Mutating a minibinder against a 3-keto-disaccharide hydrolase domain-containing protein

The target is a 3-keto-disaccharide hydrolase domain-containing protein from Verrucomicrobiota.

Target sequence: MKAPTPKNTLPTCRLRHANILLTALLIGFACQCTAMAQGASEFISIFDGQTLNGWSPSHPEAARDWFVQDGYLIGKTNSRGSYLIYDGNRDIADFELKLTYRFPGKGNSGINIRAKKDSTGKRSFQAYHVDLGHLGIGKNVLGAWDFHTPGRTEHRCFRGDDLTIQRDDSPKILPLEGALEAKDIHKNHWNQVHVVVRGNRFEFSINGKPASRFVELLPTSLRLHSGMIQLQLHDPGMTVHFKDIQLKIIR

Starting binder sequence: MKYTKEQKEELKKRYKEAYEAILKYIEDNKDELEGPDFLKIMAKNFYEGIMEAIDEDDFEEVDDLEYGLRNFVKMKLSPELAEEFFKKLK

Structure prediction before any mutation:
Amino acid sequence: MKAPTPKNTLPTCRLRHANILLTALLIGFACQCTAMAQGASEFISIFDGQTLNGWSPSHPEAARDWFVQDGYLIGKTNSRGSYLIYDGNRDIADFELKLTYRFPGKGNSGINIRAKKDSTGKRSFQAYHVDLGHLGIGKNVLGAWDFHTPGRTEHRCFRGDDLTIQRDDSPKILPLEGALEAKDIHKNHWNQVHVVVRGNRFEFSINGKPASRFVELLPTSLRLHSGMIQLQLHDPGMTVHFKDIQLKIIR
Amino acid sequence: MKYTKEQKEELKKRYKEAYEAILKYIEDNKDELEGPDFLKIMAKNFYEGIMEAIDEDDFEEVDDLEYGLRNFVKMKLSPELAEEFFKKLK
Repeated sequence: MKAPTPKNTLPTCRLRHANILLTALLIGFACQCTAMAQGASEFISIFDGQTLNGWSPSHPEAARDWFVQDGYLIGKTNSRGSYLIYDGNRDIADFELKLTYRFPGKGNSGINIRAKKDSTGKRSFQAYHVDLGHLGIGKNVLGAWDFHTPGRTEHRCFRGDDLTIQRDDSPKILPLEGALEAKDIHKNHWNQVHVVVRGNRFEFSINGKPASRFVELLPTSLRLHSGMIQLQLHDPGMTVHFKDIQLKIIR
Repeated sequence: MKYTKEQKEELKKRYKEAYEAILKYIEDNKDELEGPDFLKIMAKNFYEGIMEAIDEDDFEEVDDLEYGLRNFVKMKLSPELAEEFFKKLK
């Protein structure tokens, strides 16, 4: 509970004001201050620019592949791919995520959302996957949603697709208006990503252009509802840089 | 800058052969592969992208798509197949 106080003093009153403010502080007009705080979602930084505090590698050997240098969160593959897992909350349903990424060379990376350990053993994690590969690797895959969902159809949702997965699992794909094109990507330079996850609706943009989106109307027992946010290090010998990672949890 | 007609014909032949071999591998191994229908969709996407890039004289895009296709084959299908059809260029 809490009792946030009215944030500011009232500048107009003198001694009686100070006593009233102290009483309000103790009683905590929590409704007023709390309502304002609870009614506003805001982005928080989840990367401090100096450490990996709040992040864990997907397996112990991967710890050497993820580090911070020059203010960047860096993944550099030594042998096999891995994920870096956000530890601040491992069970997130609805949220917005912003980050800036680049590949200094060639490579493939992505963002897992609603990720959970895969009980079938076919993957390390089940997840919906934001695909961030660089230009020239999977032409329509940069900007795709990819389904890491063993036991379900892994539908096409390429860059430029507006996918509806209907209740009977049939796909309906329409063109996405104003969609991201290759010319909108800053090859080997920083690109800004914005992921929006709300209920059964999933979308993201790169550099302000919509990349792809999907809506799933499957029975609720077949859908992923919450889980981890993870950064991917996919290819052998690749490097990826991340910075300015911000999260807004939507209640 | 443009590919010559002969360069386009040779490149298209090479990538068509690679694509056909990839599809055959997927079909022959579909019971062992995860998501064989999606793997065919990905292979087609790479192939069509490369054909378009050749037609547009986009040298860098052809190289980048081959890199992606090579990694796709190596990691999702067969390292041997990747080596056989994607010998390094000069």

Every structure and outcome here is a computer prediction, with nothing measured in a laboratory.

1. What does D63E, in helix 3, do to the starting binder? Prediction: The modelled interface improves. D63 forms a salt bridge with target K106, whereas the longer E63 has no lasting partner, and binder Y67 also stops resting against K106. These losses do not explain the gain. This candidate becomes the reference, the best design so far, on which later mutations are made and judged.

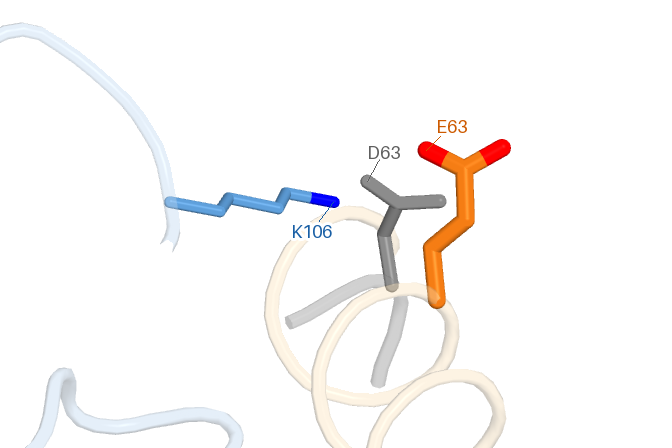
D63E beside target K106, with the old side chain gray, the new one orange and the target blue. These views use one predicted model apiece and draw its polar contacts as dashes; some don't hold up in repeat predictions, and the text doesn't count them.

2. How does the reference respond to E34D in a loop, with F38I and I41F in helix 2? Prediction: Predicted binding is far weaker, so the reference stands. Binder F38 lies against target E154, H155 and R156, binder I41 meets target F158, and binder E34 only grazes the surface. The candidate cannot be placed reliably on the target. Reshaping the hydrophobic side chains may spoil their fit, but no single mutation can be blamed.

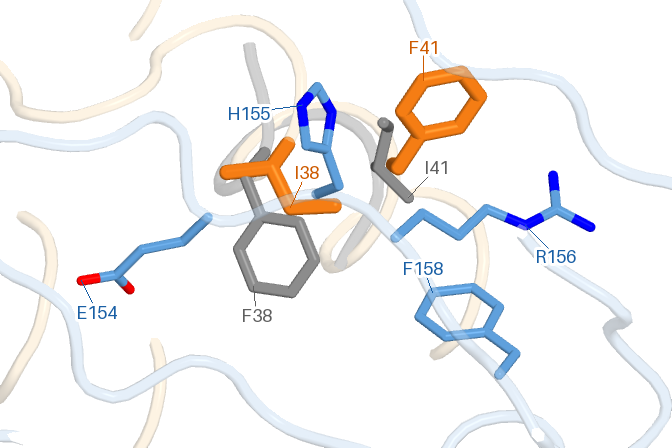
F38I and I41F with target E154, H155, R156 and F158.

3. What follows from F38N alone? Prediction: The candidate is predicted to bind more weakly and is dropped. N38 touches and hydrogen-bonds to target R156 but gives up the ring's contact with target E154 and H155. A small polar group seems a poor substitute for a broad aromatic face.

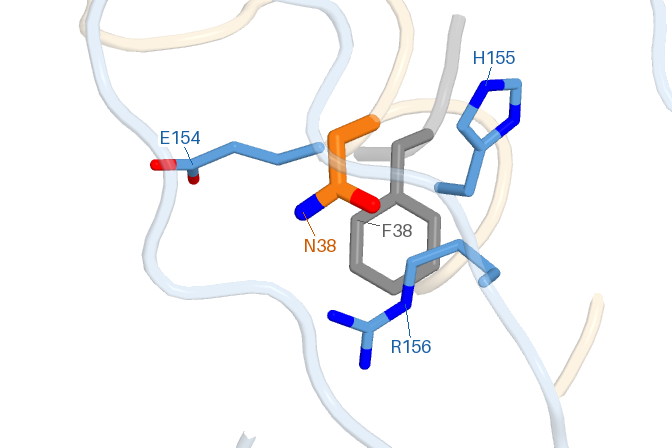
F38N with target E154, H155 and R156.

4. How does M42R, in helix 2, fare? Prediction: Predicted binding is about the same, and the reference keeps M42. Arginine preserves methionine's contact with target V141 and F158, probably through its long hydrocarbon stem. Its added hydrogen bond to the backbone of target I137 brings no evident net benefit.

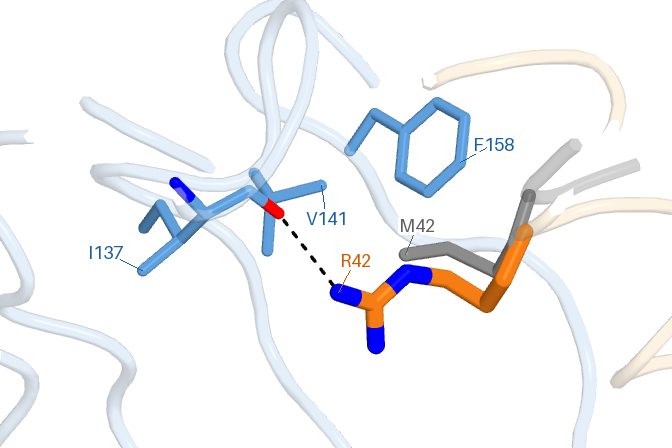
M42R with target I137, V141 and F158.

5. What is the effect of N45E, further along helix 2? Prediction: The modelled interface deteriorates, so N45 stays. Both side chains hydrogen-bond to target N140 and touch target F158, but glutamate loses contact with target K139. Binder F38 also slips off target E154 and H155, although binder G68 gains a backbone hydrogen bond with target G136. The longer side chain may shift how the helix sits.

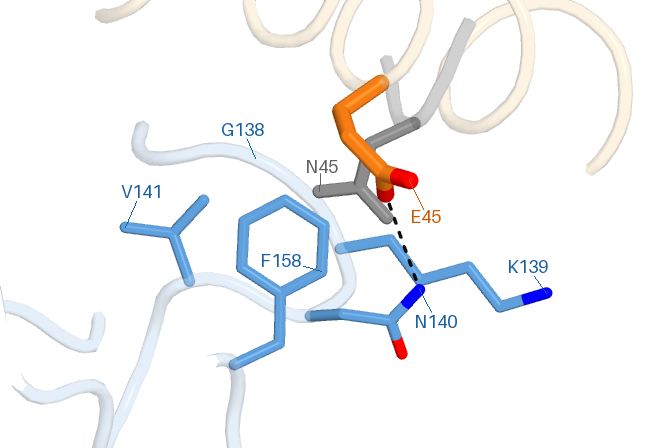
N45E with target K139, N140 and F158.

6. What happens with F38K? Prediction: This mutation is predicted to diminish binding and is not kept. Lysine forms salt bridges with target D146 and E154, but loses the ring's contact with target H155 and R156 and sits near the positive target R123. Binder M42 also parts from target F158. As with asparagine, new polar bonds apparently fail to replace aromatic packing.

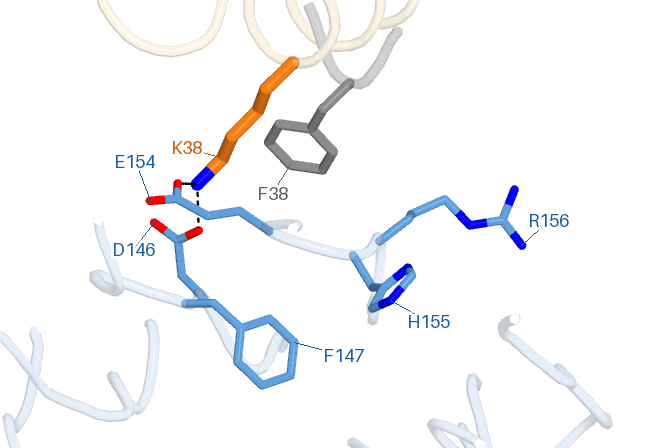
F38K with target D146, E154, H155 and R156.

7. What do F38T, I41F and F46E do together in helix 2? Prediction: Predicted binding is much weaker, and the reference is retained. No dependable bound arrangement emerges. Besides altering the side chains that cover target E154, H155, R156 and F158, the candidate puts a charge where binder F46 lies against target I137 and G138. Lost nonpolar contact is a plausible cause, though the mutations cannot be separated.

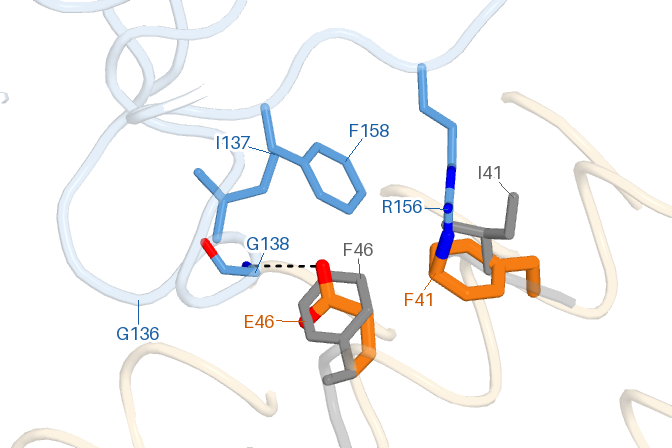
F46E and I41F with target I137, G138, R156 and F158.

8. How do F38Y and N45Y fare alongside E60D in helix 3? Prediction: The modelled interface deteriorates sharply, and none is kept. With the binder's position uncertain, its new contacts are unknown. Tyrosine may crowd the site of binder N45 at target K139 and N140, or the shorter D60 may miss the salt bridge that E60 makes with target K187. The hydroxyl added at binder position 38 could also matter.

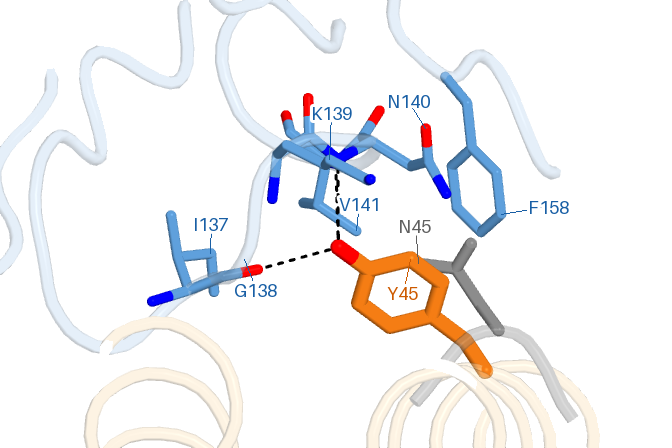
N45Y with target K139, N140, V141 and F158.

9. What comes of D64Y, G68I and K76Y, all in helix 3? Prediction: The candidate is predicted to bind far more weakly and is set aside. No convincing complex forms. D64Y removes the charge that pairs with target K106 and K187, while G68I adds bulk where glycine skims target G136. Either might outweigh any relief from removing binder K76's positive charge near target R123.

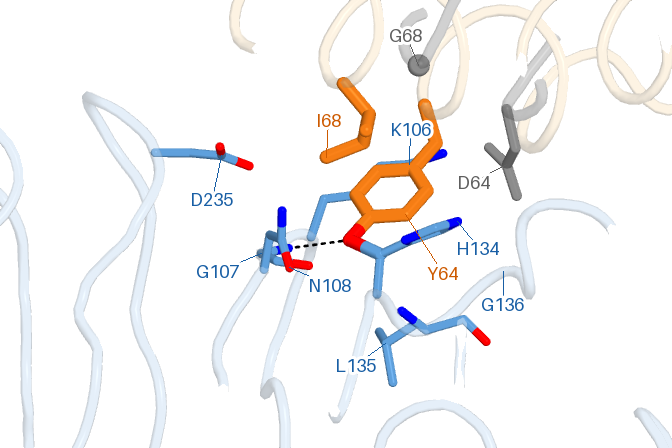
D64Y and G68I with target K106, H134, G136 and D235.

10. What does D64K do on its own? Prediction: It is predicted to diminish binding greatly, so D64 remains. The binder no longer settles in a trustworthy position. Reversing this charge probably turns attraction to target K106 and K187 into repulsion, and this time the loss traces to a single position.

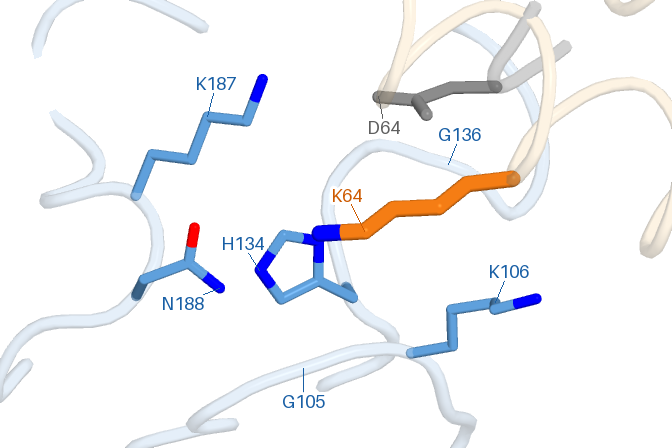
D64K with target K106, H134 and K187.

11. How does E61N, in helix 3, compare with the reference? Prediction: Predicted binding is far stronger, and this candidate becomes the reference. Neither E61 nor N61 holds a contact with the target. Elsewhere, binder N45 gains a hydrogen bond to the backbone of target K139, binder Y67 returns to target K106, and binder F38 leaves target H155. Removing a charge from this acidic stretch may help the helix settle, but the contacts do not account for so large a gain.

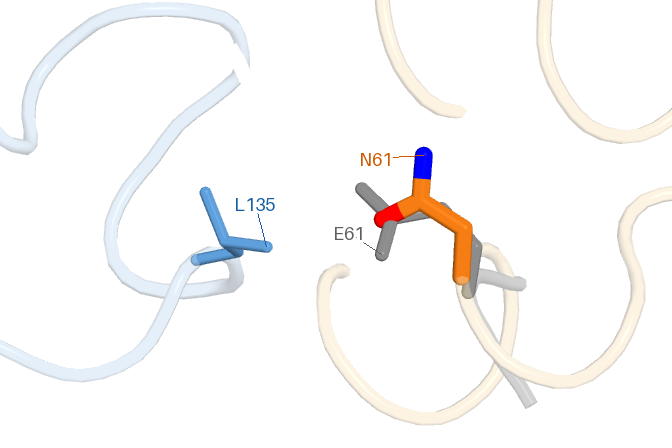
E61N with target L135.

12. What results from G35N, in the loop before helix 2? Prediction: The modelled interface is about as good as before, and G35 stays. Glycine has no stable partner, while asparagine hydrogen-bonds to the backbone of target R152 and E154 and leans on target T153 and E154. Losing glycine's backbone freedom may offset these additions.

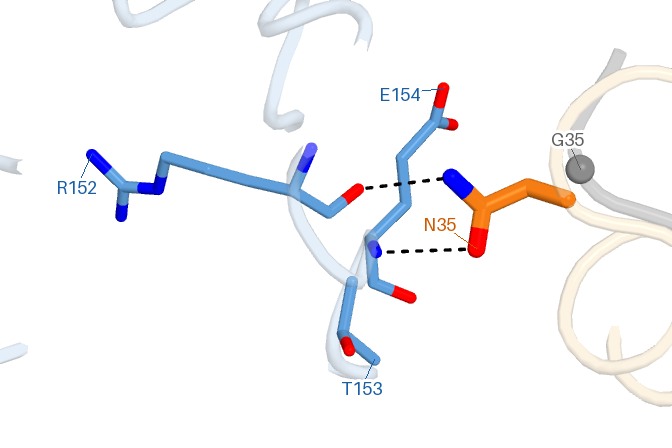
G35N with target R152, T153 and E154.

13. What is the effect of N45D? Prediction: The candidate is predicted to bind more weakly, leaving the reference unchanged. Aspartate keeps asparagine's hydrogen bonds to target K139 and N140, adds one to the N140 backbone and touches target G138. Binder L65, however, loses contact with target G136. The local contacts look richer and offer no clear explanation.

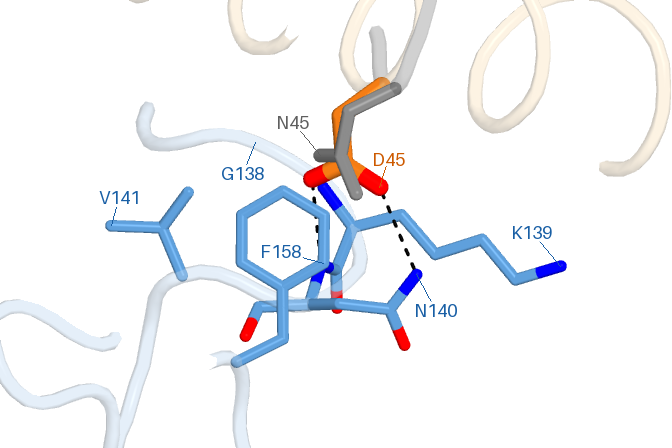
N45D with target G138, K139, N140 and F158.

14. How do F38A, D64L and L65K act together? Prediction: The modelled interface deteriorates severely, and the candidate is discarded. Its placement is unresolved. The mutations remove the ring against target E154, the acid paired with target K106 and K187, and the leucine against target G136 and G138. Earlier single mutations make binder positions 38 and 64 likely contributors.

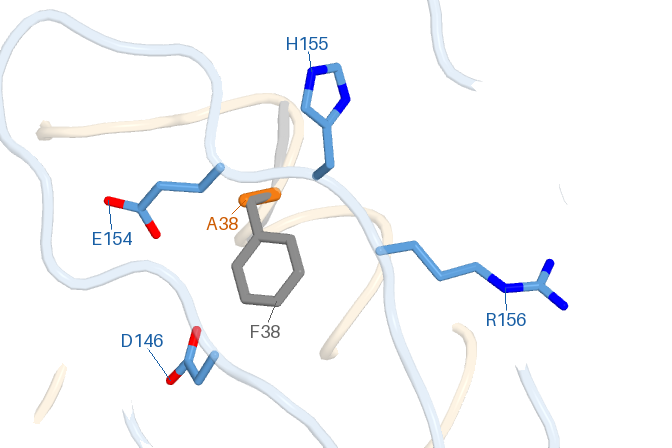
F38A, overlaid on the reference's pose, with target D146, E154, H155 and R156.

15. What happens when E34D, N45D and K76D are combined? Prediction: The set is predicted to boost binding, and it is carried into the reference. Binder D34 remains near the like-charged target E154, but now forms a salt bridge with target R123 and nestles against target K122 and P150. The backbones of binder D31 and L33 hydrogen-bond to that lysine, and binder F38 regains target R156. K76D removes a positive charge near target R123 and only brushes target H234, while D45 again adds a bond to the backbone of target N140. Since N45D alone is unfavorable, the gain probably involves E34D, K76D or their interplay with it.

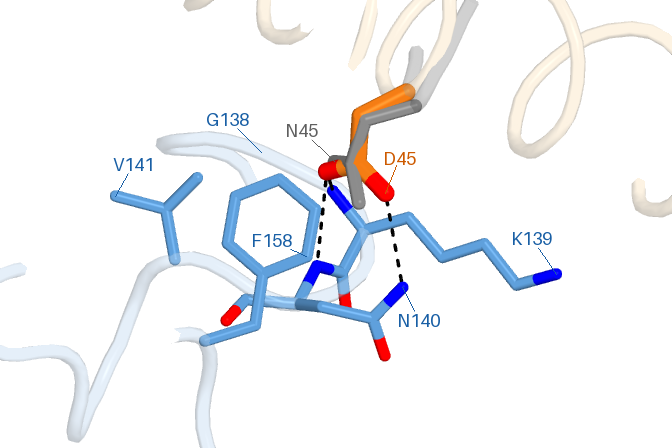
N45D with target G138, K139, N140 and F158.

16. What do D45L, E52D and D64E do together? Prediction: Predicted binding is far weaker, so the reference holds. The candidate finds no reliable seat on the target. Leucine cannot make the side-chain hydrogen bonds of D45 to target K139 and N140. The other mutations preserve charge but change reach, which may disturb the salt bridges from binder E52 to target K139 and from binder D64 to target K106 and K187. Their individual shares are unknown.

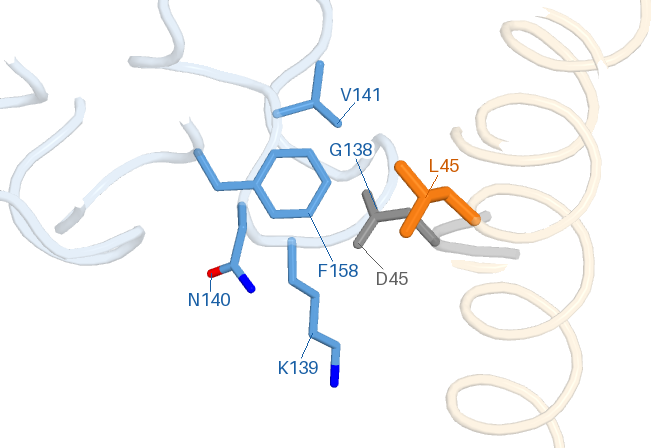
D45L with target K139, N140 and F158.

The best design overall carries E34D, N45D, E61N, D63E and K76D. Its interface is modelled with confidence, and it is predicted to bind far more tightly than the start.

Final binder sequence: MKYTKEQKEELKKRYKEAYEAILKYIEDNKDELDGPDFLKIMAKDFYEGIMEAIDEDDFENVEDLEYGLRNFVKMDLSPELAEEFFKKLK

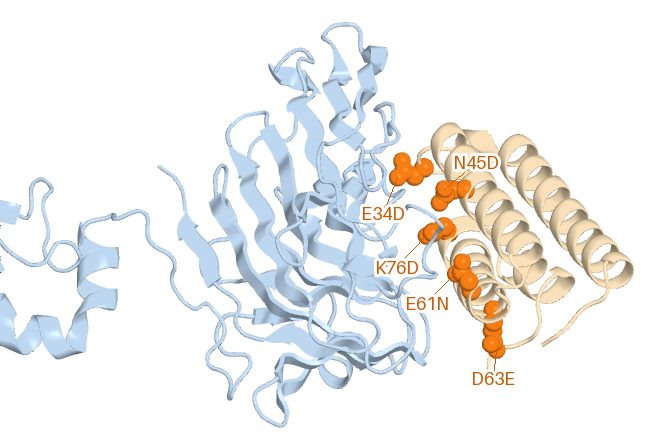
The final complex, with the target pale blue, the binder pale orange and side chains that differ from the start as orange spheres.

The predictions favor a binder that offers this target's loops a hydrophobic face bordered by acids. In helix 2, F38 covers target E154, R156 and F158, while I41, M42 and F46 extend the packing across target F158, V141, I137 and G138. In helix 3, L65 meets target G136, Y67 meets target H134, and M75 meets target H234 and P236. Among the acids, binder D64 pairs with target K106 and K187, E60 with target K187, E52 with target K139, and D34 with target R123.

Single mutations in the binder support phenylalanine at 38, aspartate at 64, neutral asparagine at 61 and glutamate at 63, while position 42 accepts methionine or arginine. Position 45 appears to suit a short hydrogen-bonding side chain: asparagine, or aspartate when accompanied by D34 and D76. The predictions argue against trading F38 for asparagine or lysine, putting glutamate at 45 or making 64 positive, and against assuming that extra hydrogen bonds alone make a better interface.